# A nanobody against a BrnT family toxin

The target is a BrnT family toxin from the Microgenomates group, possibly a single domain of the protein. The binder is a nanobody (VHH) of 117 residues. Every structure and binding effect described here comes from computation, not experiment.

Target sequence: MGGLDQFWQKQLVSIMGFDWNEANQTKNYFKHAVSWQEVEEIFANQPLLILPDQQHSKNEIRYYALGRTNQNKQLLIVFTIRQNLIRVISARNQNKKERQTYAKI

Starting nanobody: QVQLQESGGGLVQAGGSLRLSCKASGITLSNYDVTWYRQAPGKERELVALIQDDGEITTVDSVKGRFTISRDNVQNTVYLEMNNLKPEDTAVYYCNAEDVLRDLDYWGQGTQVTVSS

The two are predicted to dock like this:
């Protein structure tokens, strides 16, 4: 179904930035050793794979992204879109299965 | 009811060894990313070692070569083997089990490790 892929891709092109607050800006650094700067980098680097997370989309559509930082750290990002801003829910290093998926893009 | 119970902490002289255990009930740890954190007095909690659900291991540089994380799926337990302990390793050690995609996040109560000189 190409229409569903294009629908959420259109939402992504309207993104104006990131929705950080003090708590979520530092959470992933302390939990996963991933800085908020590294998170932002994956959205500017290629390749980037974004898929909707249909099983965990309660009140908002959740997305997950597989991407890489400027230093080639390979990350998984879970996020939602609020008012045209990316709200990062979680960020961590990719596991082995995710790296295998990412390598095939 | 999910519970994580840490054990194996205590007082040890510098150069000594301890093995911490994180035993889970109510969840199967091999389905989670399991992380040991530590928090020294007056400092922020920091990641020490992580074993992901697929078995991939990450260890921070300050303990690399001295600490080893492992998982026993039969016992539903994750271990932290700590060797060549130093006074700066003194902290409360916490076990965390997380599934980021399912928004599940469980913590133990912590176990004290004290390394005397």

Residues are numbered sequentially along each chain, not by an antibody scheme.

In the starting design, the nanobody's CDR3 lays Val100 and Leu101 against the target's strands, while the backbone of Leu101 and Arg102 hydrogen-bonds to target His56. Acidic residues flank this stretch. Nanobody Asp103 forms a salt bridge with target Arg62, nanobody Glu98 and Asp105 pair with target Lys31, and the same glutamate hydrogen-bonds to target His32.

CDR2 follows the target from Asn95 into the helix bearing Lys96 and Arg99, and Asp33 of CDR1 pairs with target Arg92. From the framework, Tyr37 meets target Lys31 and Glu44 rests against target Phe30.

Each mutant is made from the running best, initially this design, and displaces it only if predicted to be an improvement.

## 1. p.Asp53Arg

Nanobody Asp53, in CDR2, only grazes target Asn95. Replacing it with arginine is expected to reduce affinity, and the mutant has no dependable modelled orientation. So little direct contact cannot explain the loss, but reversing a charge near the target's lysine-rich helix may introduce repulsion.

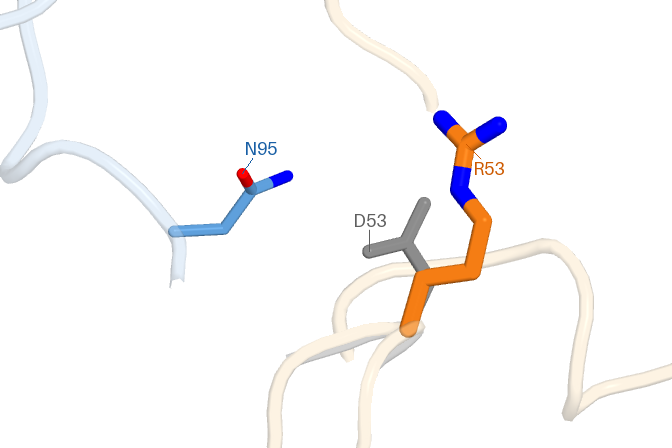
The p.Asp53Arg mutant is laid onto the earlier pose near target Asn95, with the old side chain gray, the new one orange and target residues blue. Each close-up shows one of several predicted models, with close polar atoms joined by dashes; the discussion ignores those that don't recur across predictions.

## 2. p.Asp54Gly

The next CDR2 residue, Asp54, lies against target Lys96 and hydrogen-bonds to its backbone. A change to glycine is computed to be unfavorable, leaving the docking uncertain. Glycine has no side chain to offer the target, and its flexibility may also loosen the loop.

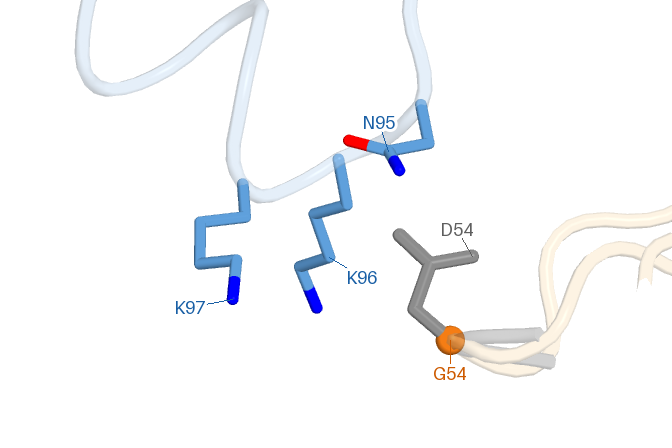
The p.Asp54Gly mutant is overlaid on the earlier pose beside target Asn95, Lys96 and Lys97.

## 3. p.Gln52Lys

Here lysine takes the place of CDR2 Gln52, which rests against target Asn95. By the model, this mutant is less likely to bind, and it cannot be placed reliably. A charged group is costly to shield from water, and the neutral asparagine probably offers little in return.

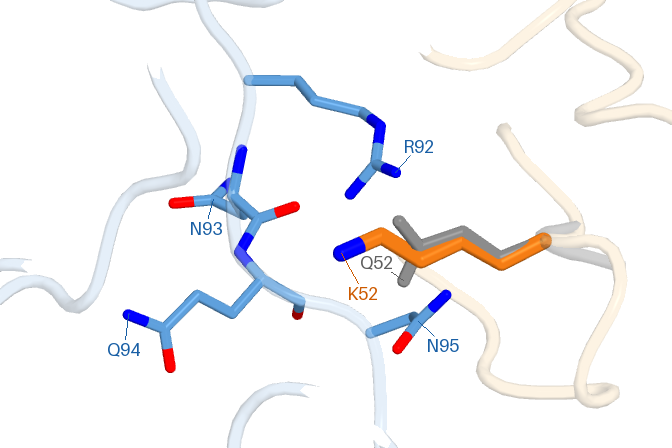
Target Arg92, Asn93, Gln94 and Asn95 are drawn with p.Gln52Lys, superimposed on the earlier pose.

## 4. p.Asp103Gly

In CDR3, Asp103 makes a salt bridge with target Arg62. Substituting glycine is predicted to be harmful, and no convincing complex emerges. The likely cost is the missing carboxylate, without which the arginine loses its partner.

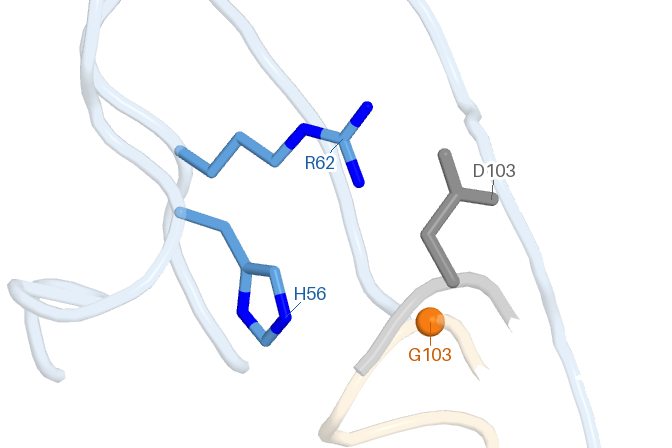
The p.Asp103Gly replacement appears with target His56 and Arg62.

## 5. p.Leu101Gln

This mutant puts glutamine at CDR3 Leu101, whose side chain meets target Leu76 and whose backbone bonds to target His56. Affinity is expected to fall, and the binding mode becomes unclear. Glutamine is close to leucine in size, which suggests that the trouble is a polar amide against a nonpolar surface.

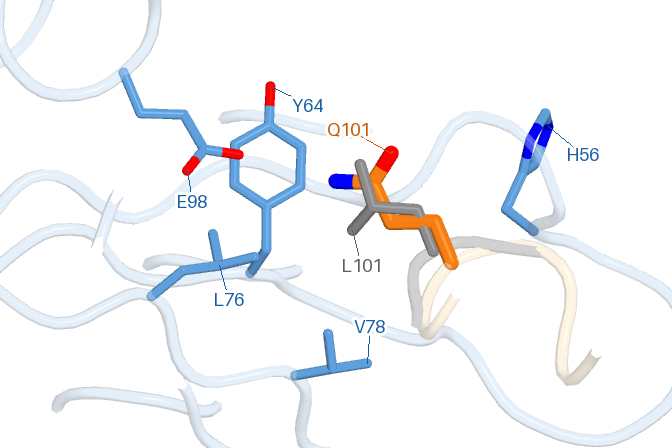
Target His56, Tyr64, Leu76, Val78 and Glu98 surround p.Leu101Gln.

## 6. p.Gln52Glu

Nanobody Gln52, the neighbor of target Asn95, now becomes glutamate, keeping its shape but gaining a negative charge. The replacement is computed to be unfavorable and yields no trustworthy arrangement. With both lysine and glutamate faring badly, the position seems to prefer a neutral side chain, even though the target is basic nearby.

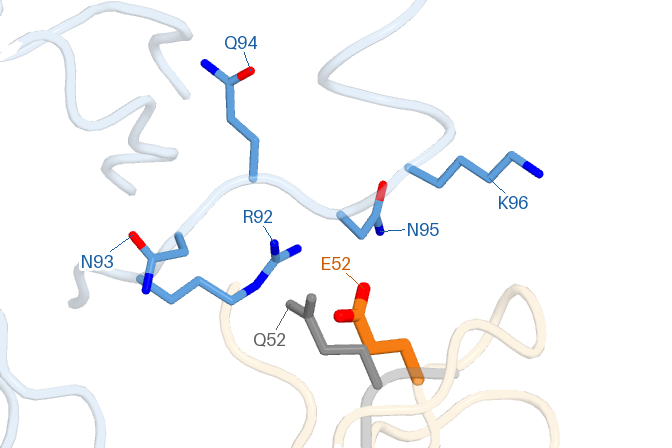
The p.Gln52Glu replacement is shown beside target residues Arg92 through Lys96.

## 7. p.Val100Trp

CDR3 Val100, which nestles against target Val78 and Arg92, is exchanged for tryptophan. The model makes binding less likely and does not settle on a clear geometry. The large, rigid indole probably overfills a space suited to valine.

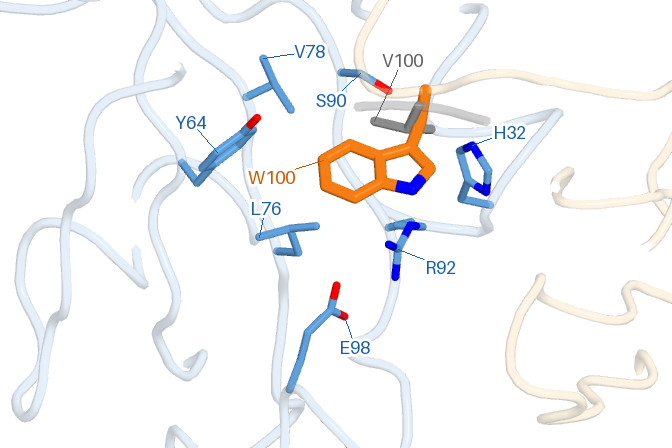
Target His32, Tyr64, Leu76, Val78, Ser90, Arg92 and Glu98 are drawn around p.Val100Trp.

## 8. p.Asp54Gln

Glutamine replaces nanobody Asp54, the partner of the target's Lys96 backbone. This is predicted to be harmful, with the nanobody's placement in doubt. Although glutamine can form hydrogen bonds, it is longer and uncharged, and may be a poorer match for the exposed backbone NH groups typical of the start of a helix.

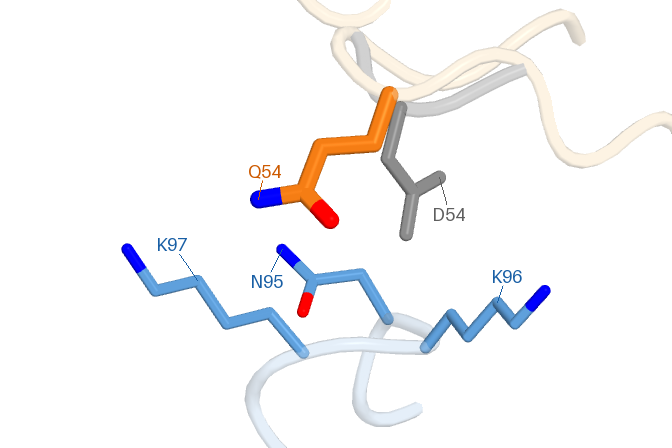
The p.Asp54Gln replacement is seen with target Asn95, Lys96 and Lys97.

## 9. p.Arg102Thr

CDR3 Arg102 leans on target His56 and also bonds to it through its own backbone. Threonine at this position is expected to reduce affinity, and the predicted complex is unreliable. A short, branched side chain presumably covers less of the histidine and may alter the loop's conformation.

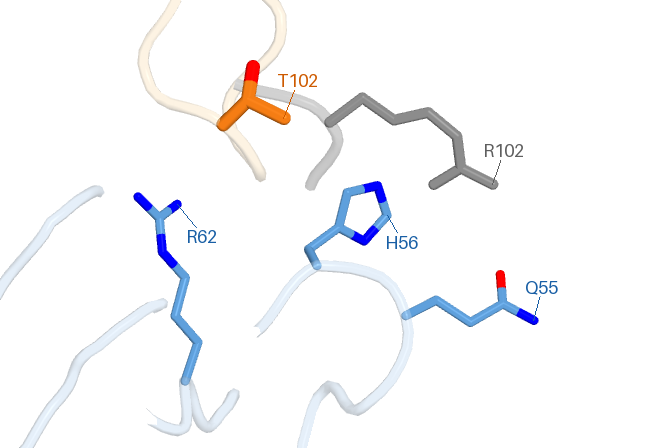
Target Gln55, His56 and Arg62 accompany p.Arg102Thr.

## 10. p.Asp54Leu

Nanobody Asp54, which contacts target Lys96 and bonds to its backbone, is changed to leucine. The computed effect is unfavorable, and no well-defined docking results. Leucine branches much as aspartate does but cannot accept a side-chain hydrogen bond, so shape alone appears insufficient.

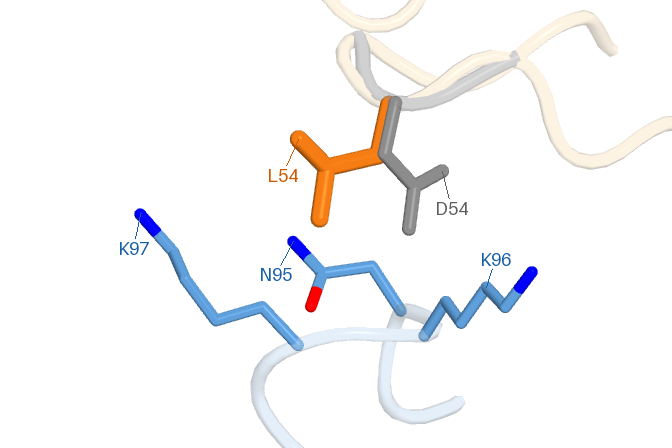
The p.Asp54Leu mutant is laid over the earlier pose next to target Asn95, Lys96 and Lys97.

## 11. p.Asn96Gln

At the base of CDR3, nanobody Asn96 makes only glancing contact with target Lys31. Lengthening it to glutamine leaves the nanobody less likely to bind, by the model, and without a secure position on the target. The contacts do not explain this, though an extra methylene might crowd the foot of the loop.

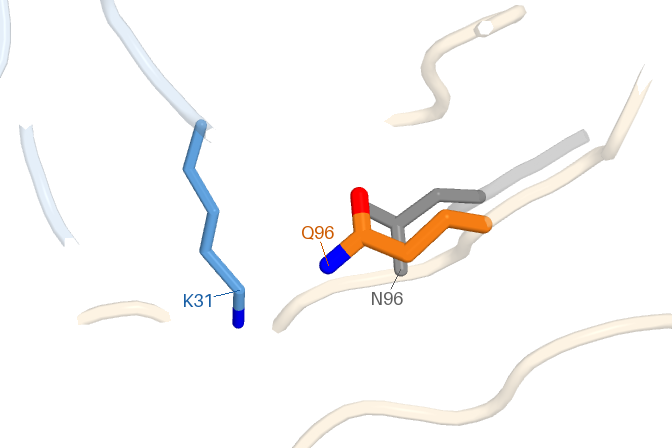
The p.Asn96Gln replacement is shown near target Lys31.

## 12. p.Val100Pro

Proline is introduced at nanobody Val100, next to target Val78 and Arg92. The prediction is that this is harmful, and the mode of binding is unresolved. Proline is small and nonpolar, but it removes a backbone NH and restricts the chain, which could distort CDR3.

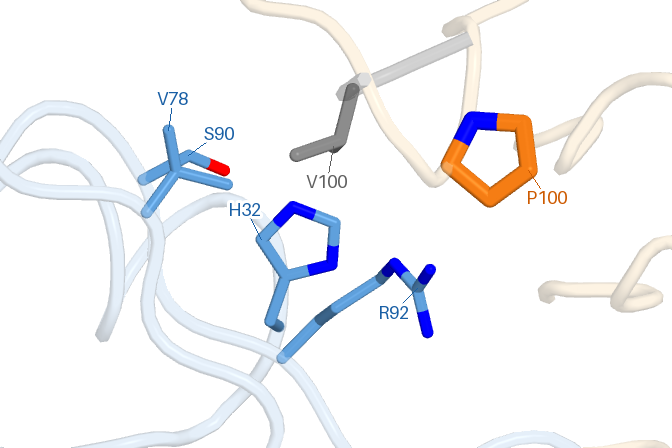
Target His32, Val78, Ser90 and Arg92 frame p.Val100Pro.

## 13. p.Asp54Thr

Threonine now stands in for nanobody Asp54 at its hydrogen bond with the target's Lys96 backbone. Reduced affinity is expected, and the fit to the target is uncertain. Glycine, glutamine, leucine and threonine differ widely but all lack a negative charge, so the carboxylate is probably what this basic helix end favors.

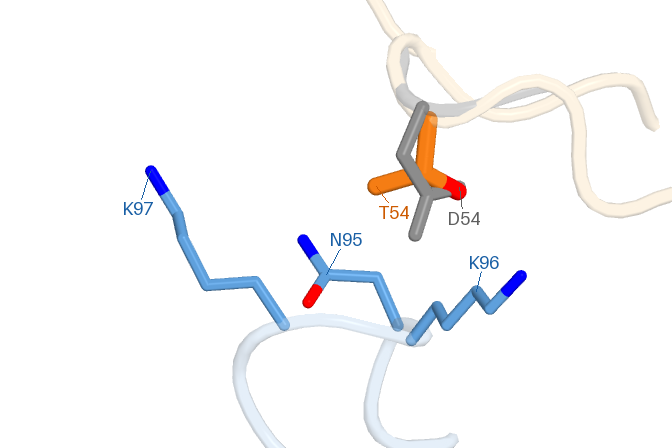
The p.Asp54Thr mutant is superimposed on the earlier pose alongside target Asn95, Lys96 and Lys97.

## 14. p.Asp103Glu

Nanobody Asp103, salt-bridged to target Arg62, is lengthened to glutamate. The replacement is predicted to be harmless but brings no clear gain, so the starting design remains the running best.

Glu103 keeps the salt bridge and also lies against the arginine, while nanobody Arg102 loses its packing with target His56. Taken with the glycine mutant, this suggests that charge matters more here than exact length.

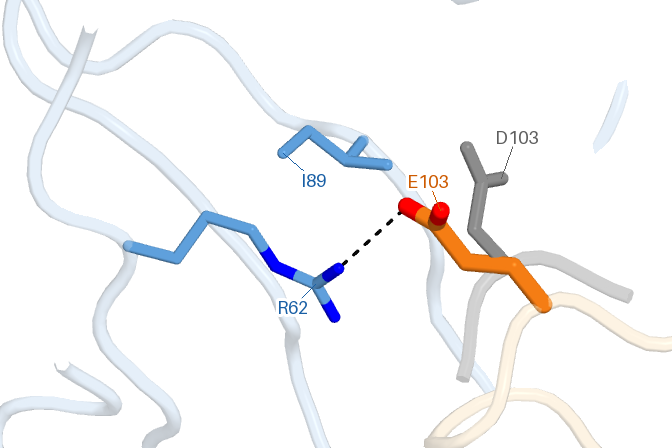
The p.Asp103Glu replacement is drawn with target Arg62 and Ile89.

## 15. p.Leu101Asn

Asparagine replaces nanobody Leu101, which touches target Leu76 and makes a backbone bond to target His56. This is computed to be unfavorable, and the nanobody finds no credible seat. As with glutamine, an amide probably gives up its water without finding a polar partner.

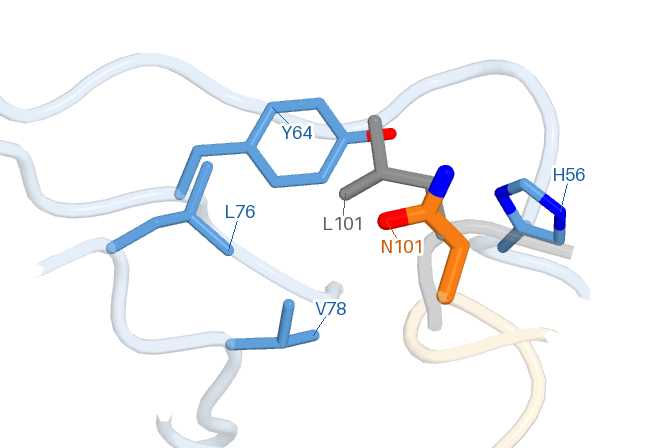
Target His56, Tyr64, Leu76 and Val78 are shown around p.Leu101Asn.

## 16. p.Leu101Phe

Nanobody Leu101, with its contact to target Leu76 and its backbone bond to target His56, becomes phenylalanine. The replacement is expected to enhance affinity, and this mutant becomes the running best.

Phe101 keeps the contact with Leu76 and also reaches target Tyr64, although the backbone bond to His56 disappears. Elsewhere, nanobody Asn96 gains a hydrogen bond to target Lys31. The ring likely covers more of the hydrophobic strand surface, a reading consistent with the poor showing of both amides.

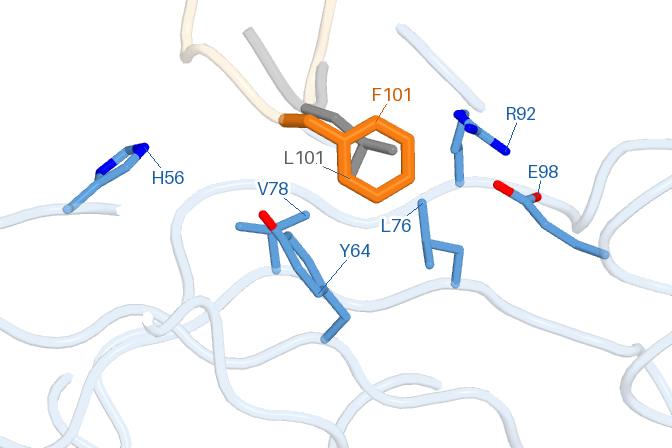
The p.Leu101Phe replacement sits among target His56, Tyr64, Leu76, Val78, Arg92 and Glu98.

## 17. p.Glu56Asp

In the running best, CDR2 Glu56 forms a salt bridge with target Arg99 and a hydrogen bond to the backbone of target Lys96. Shortening it to aspartate is computed to be favorable, and the replacement is carried forward with p.Leu101Phe.

Asp56 retains the salt bridge and rests against Lys96, though without the backbone bond in this model. Nanobody Asp54 meanwhile gains a hydrogen bond to the backbone of target Lys97. The shorter acid may let CDR2 settle closer to the helix while preserving its charge pairing.

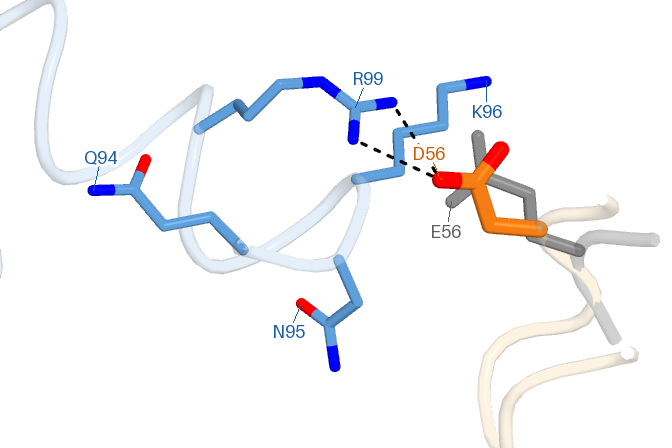
Target Gln94, Asn95, Lys96 and Arg99 appear with p.Glu56Asp.

## 18. p.Gln52Tyr

Tyrosine replaces nanobody Gln52, which still lies against target Asn95. The mutant is more likely to bind, by the model, and takes over as the running best.

Tyr52 contacts target Arg92 as well as Asn95. An aromatic ring can lie along an arginine side chain or an amide, so tyrosine plausibly adds contact area without the charge that lysine and glutamate brought.

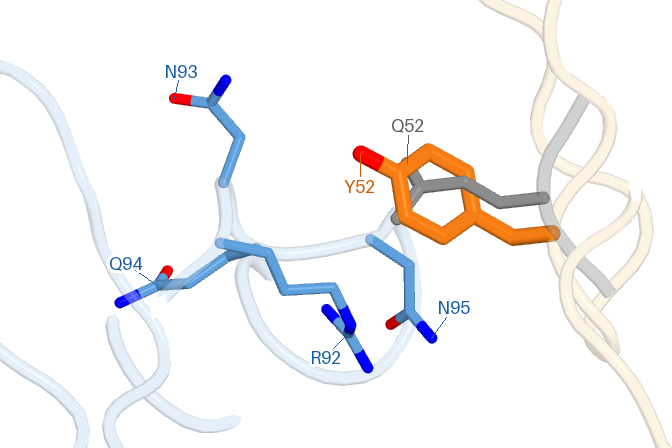
The p.Gln52Tyr replacement is shown with target Arg92, Asn93, Gln94 and Asn95.

## The resulting design

The best design overall is p.Gln52Tyr + p.Glu56Asp + p.Leu101Phe. It is predicted to be far more favorable than the starting design, and its interface is modelled with confidence.

Final nanobody: QVQLQESGGGLVQAGGSLRLSCKASGITLSNYDVTWYRQAPGKERELVALIYDDGDITTVDSVKGRFTISRDNVQNTVYLEMNNLKPEDTAVYYCNAEDVFRDLDYWGQGTQVTVSS

In this complex, nanobody Phe101 touches target His56, Tyr64, Leu76 and Val78, and nanobody Val100 lies against target Ser90 and Arg92. Both Asp54 and Asp56 of CDR2 hydrogen-bond to the backbone of the target's helix. The starting salt bridges persist, whereas the contact with target Phe30 and the backbone bonds to target His56 are absent.

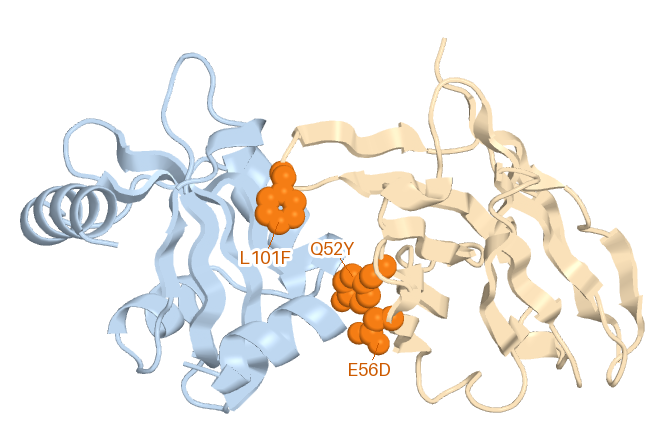
The whole final complex shows the target in pale blue, the nanobody in pale orange and the side chains that differ from the start as orange spheres.

## What this target wants from a binder

The predictions favor a hydrophobic contact on the target's strands, bordered by acidic residues. Nanobody position 101 does best with phenylalanine against target Tyr64 and Leu76, and poorly with polar amides. Position 100 suits compact valine rather than tryptophan or proline. At position 52, neutral, aromatic tyrosine is favored against target Arg92 and Asn95, and charge of either sign is best avoided.

At the target's Lys96 helix, the model prefers aspartate at nanobody positions 54 and 56, with none of the neutral alternatives tried at 54 tolerated. Position 103 calls for an acid of either length facing target Arg62. Nanobody Asp53, Asn96 and Arg102 are worth keeping, although each was tested against only one alternative.

Nanobody Asp33 pairs with target Arg92, and nanobody Tyr37, Glu98 and Asp105 engage target Lys31, in both the starting and final models. None was varied, so their importance is inferred from contacts alone. Overall, the predictions favor preserving the acids that face the target's basic residues and adding aromatic surface only where there is room for it.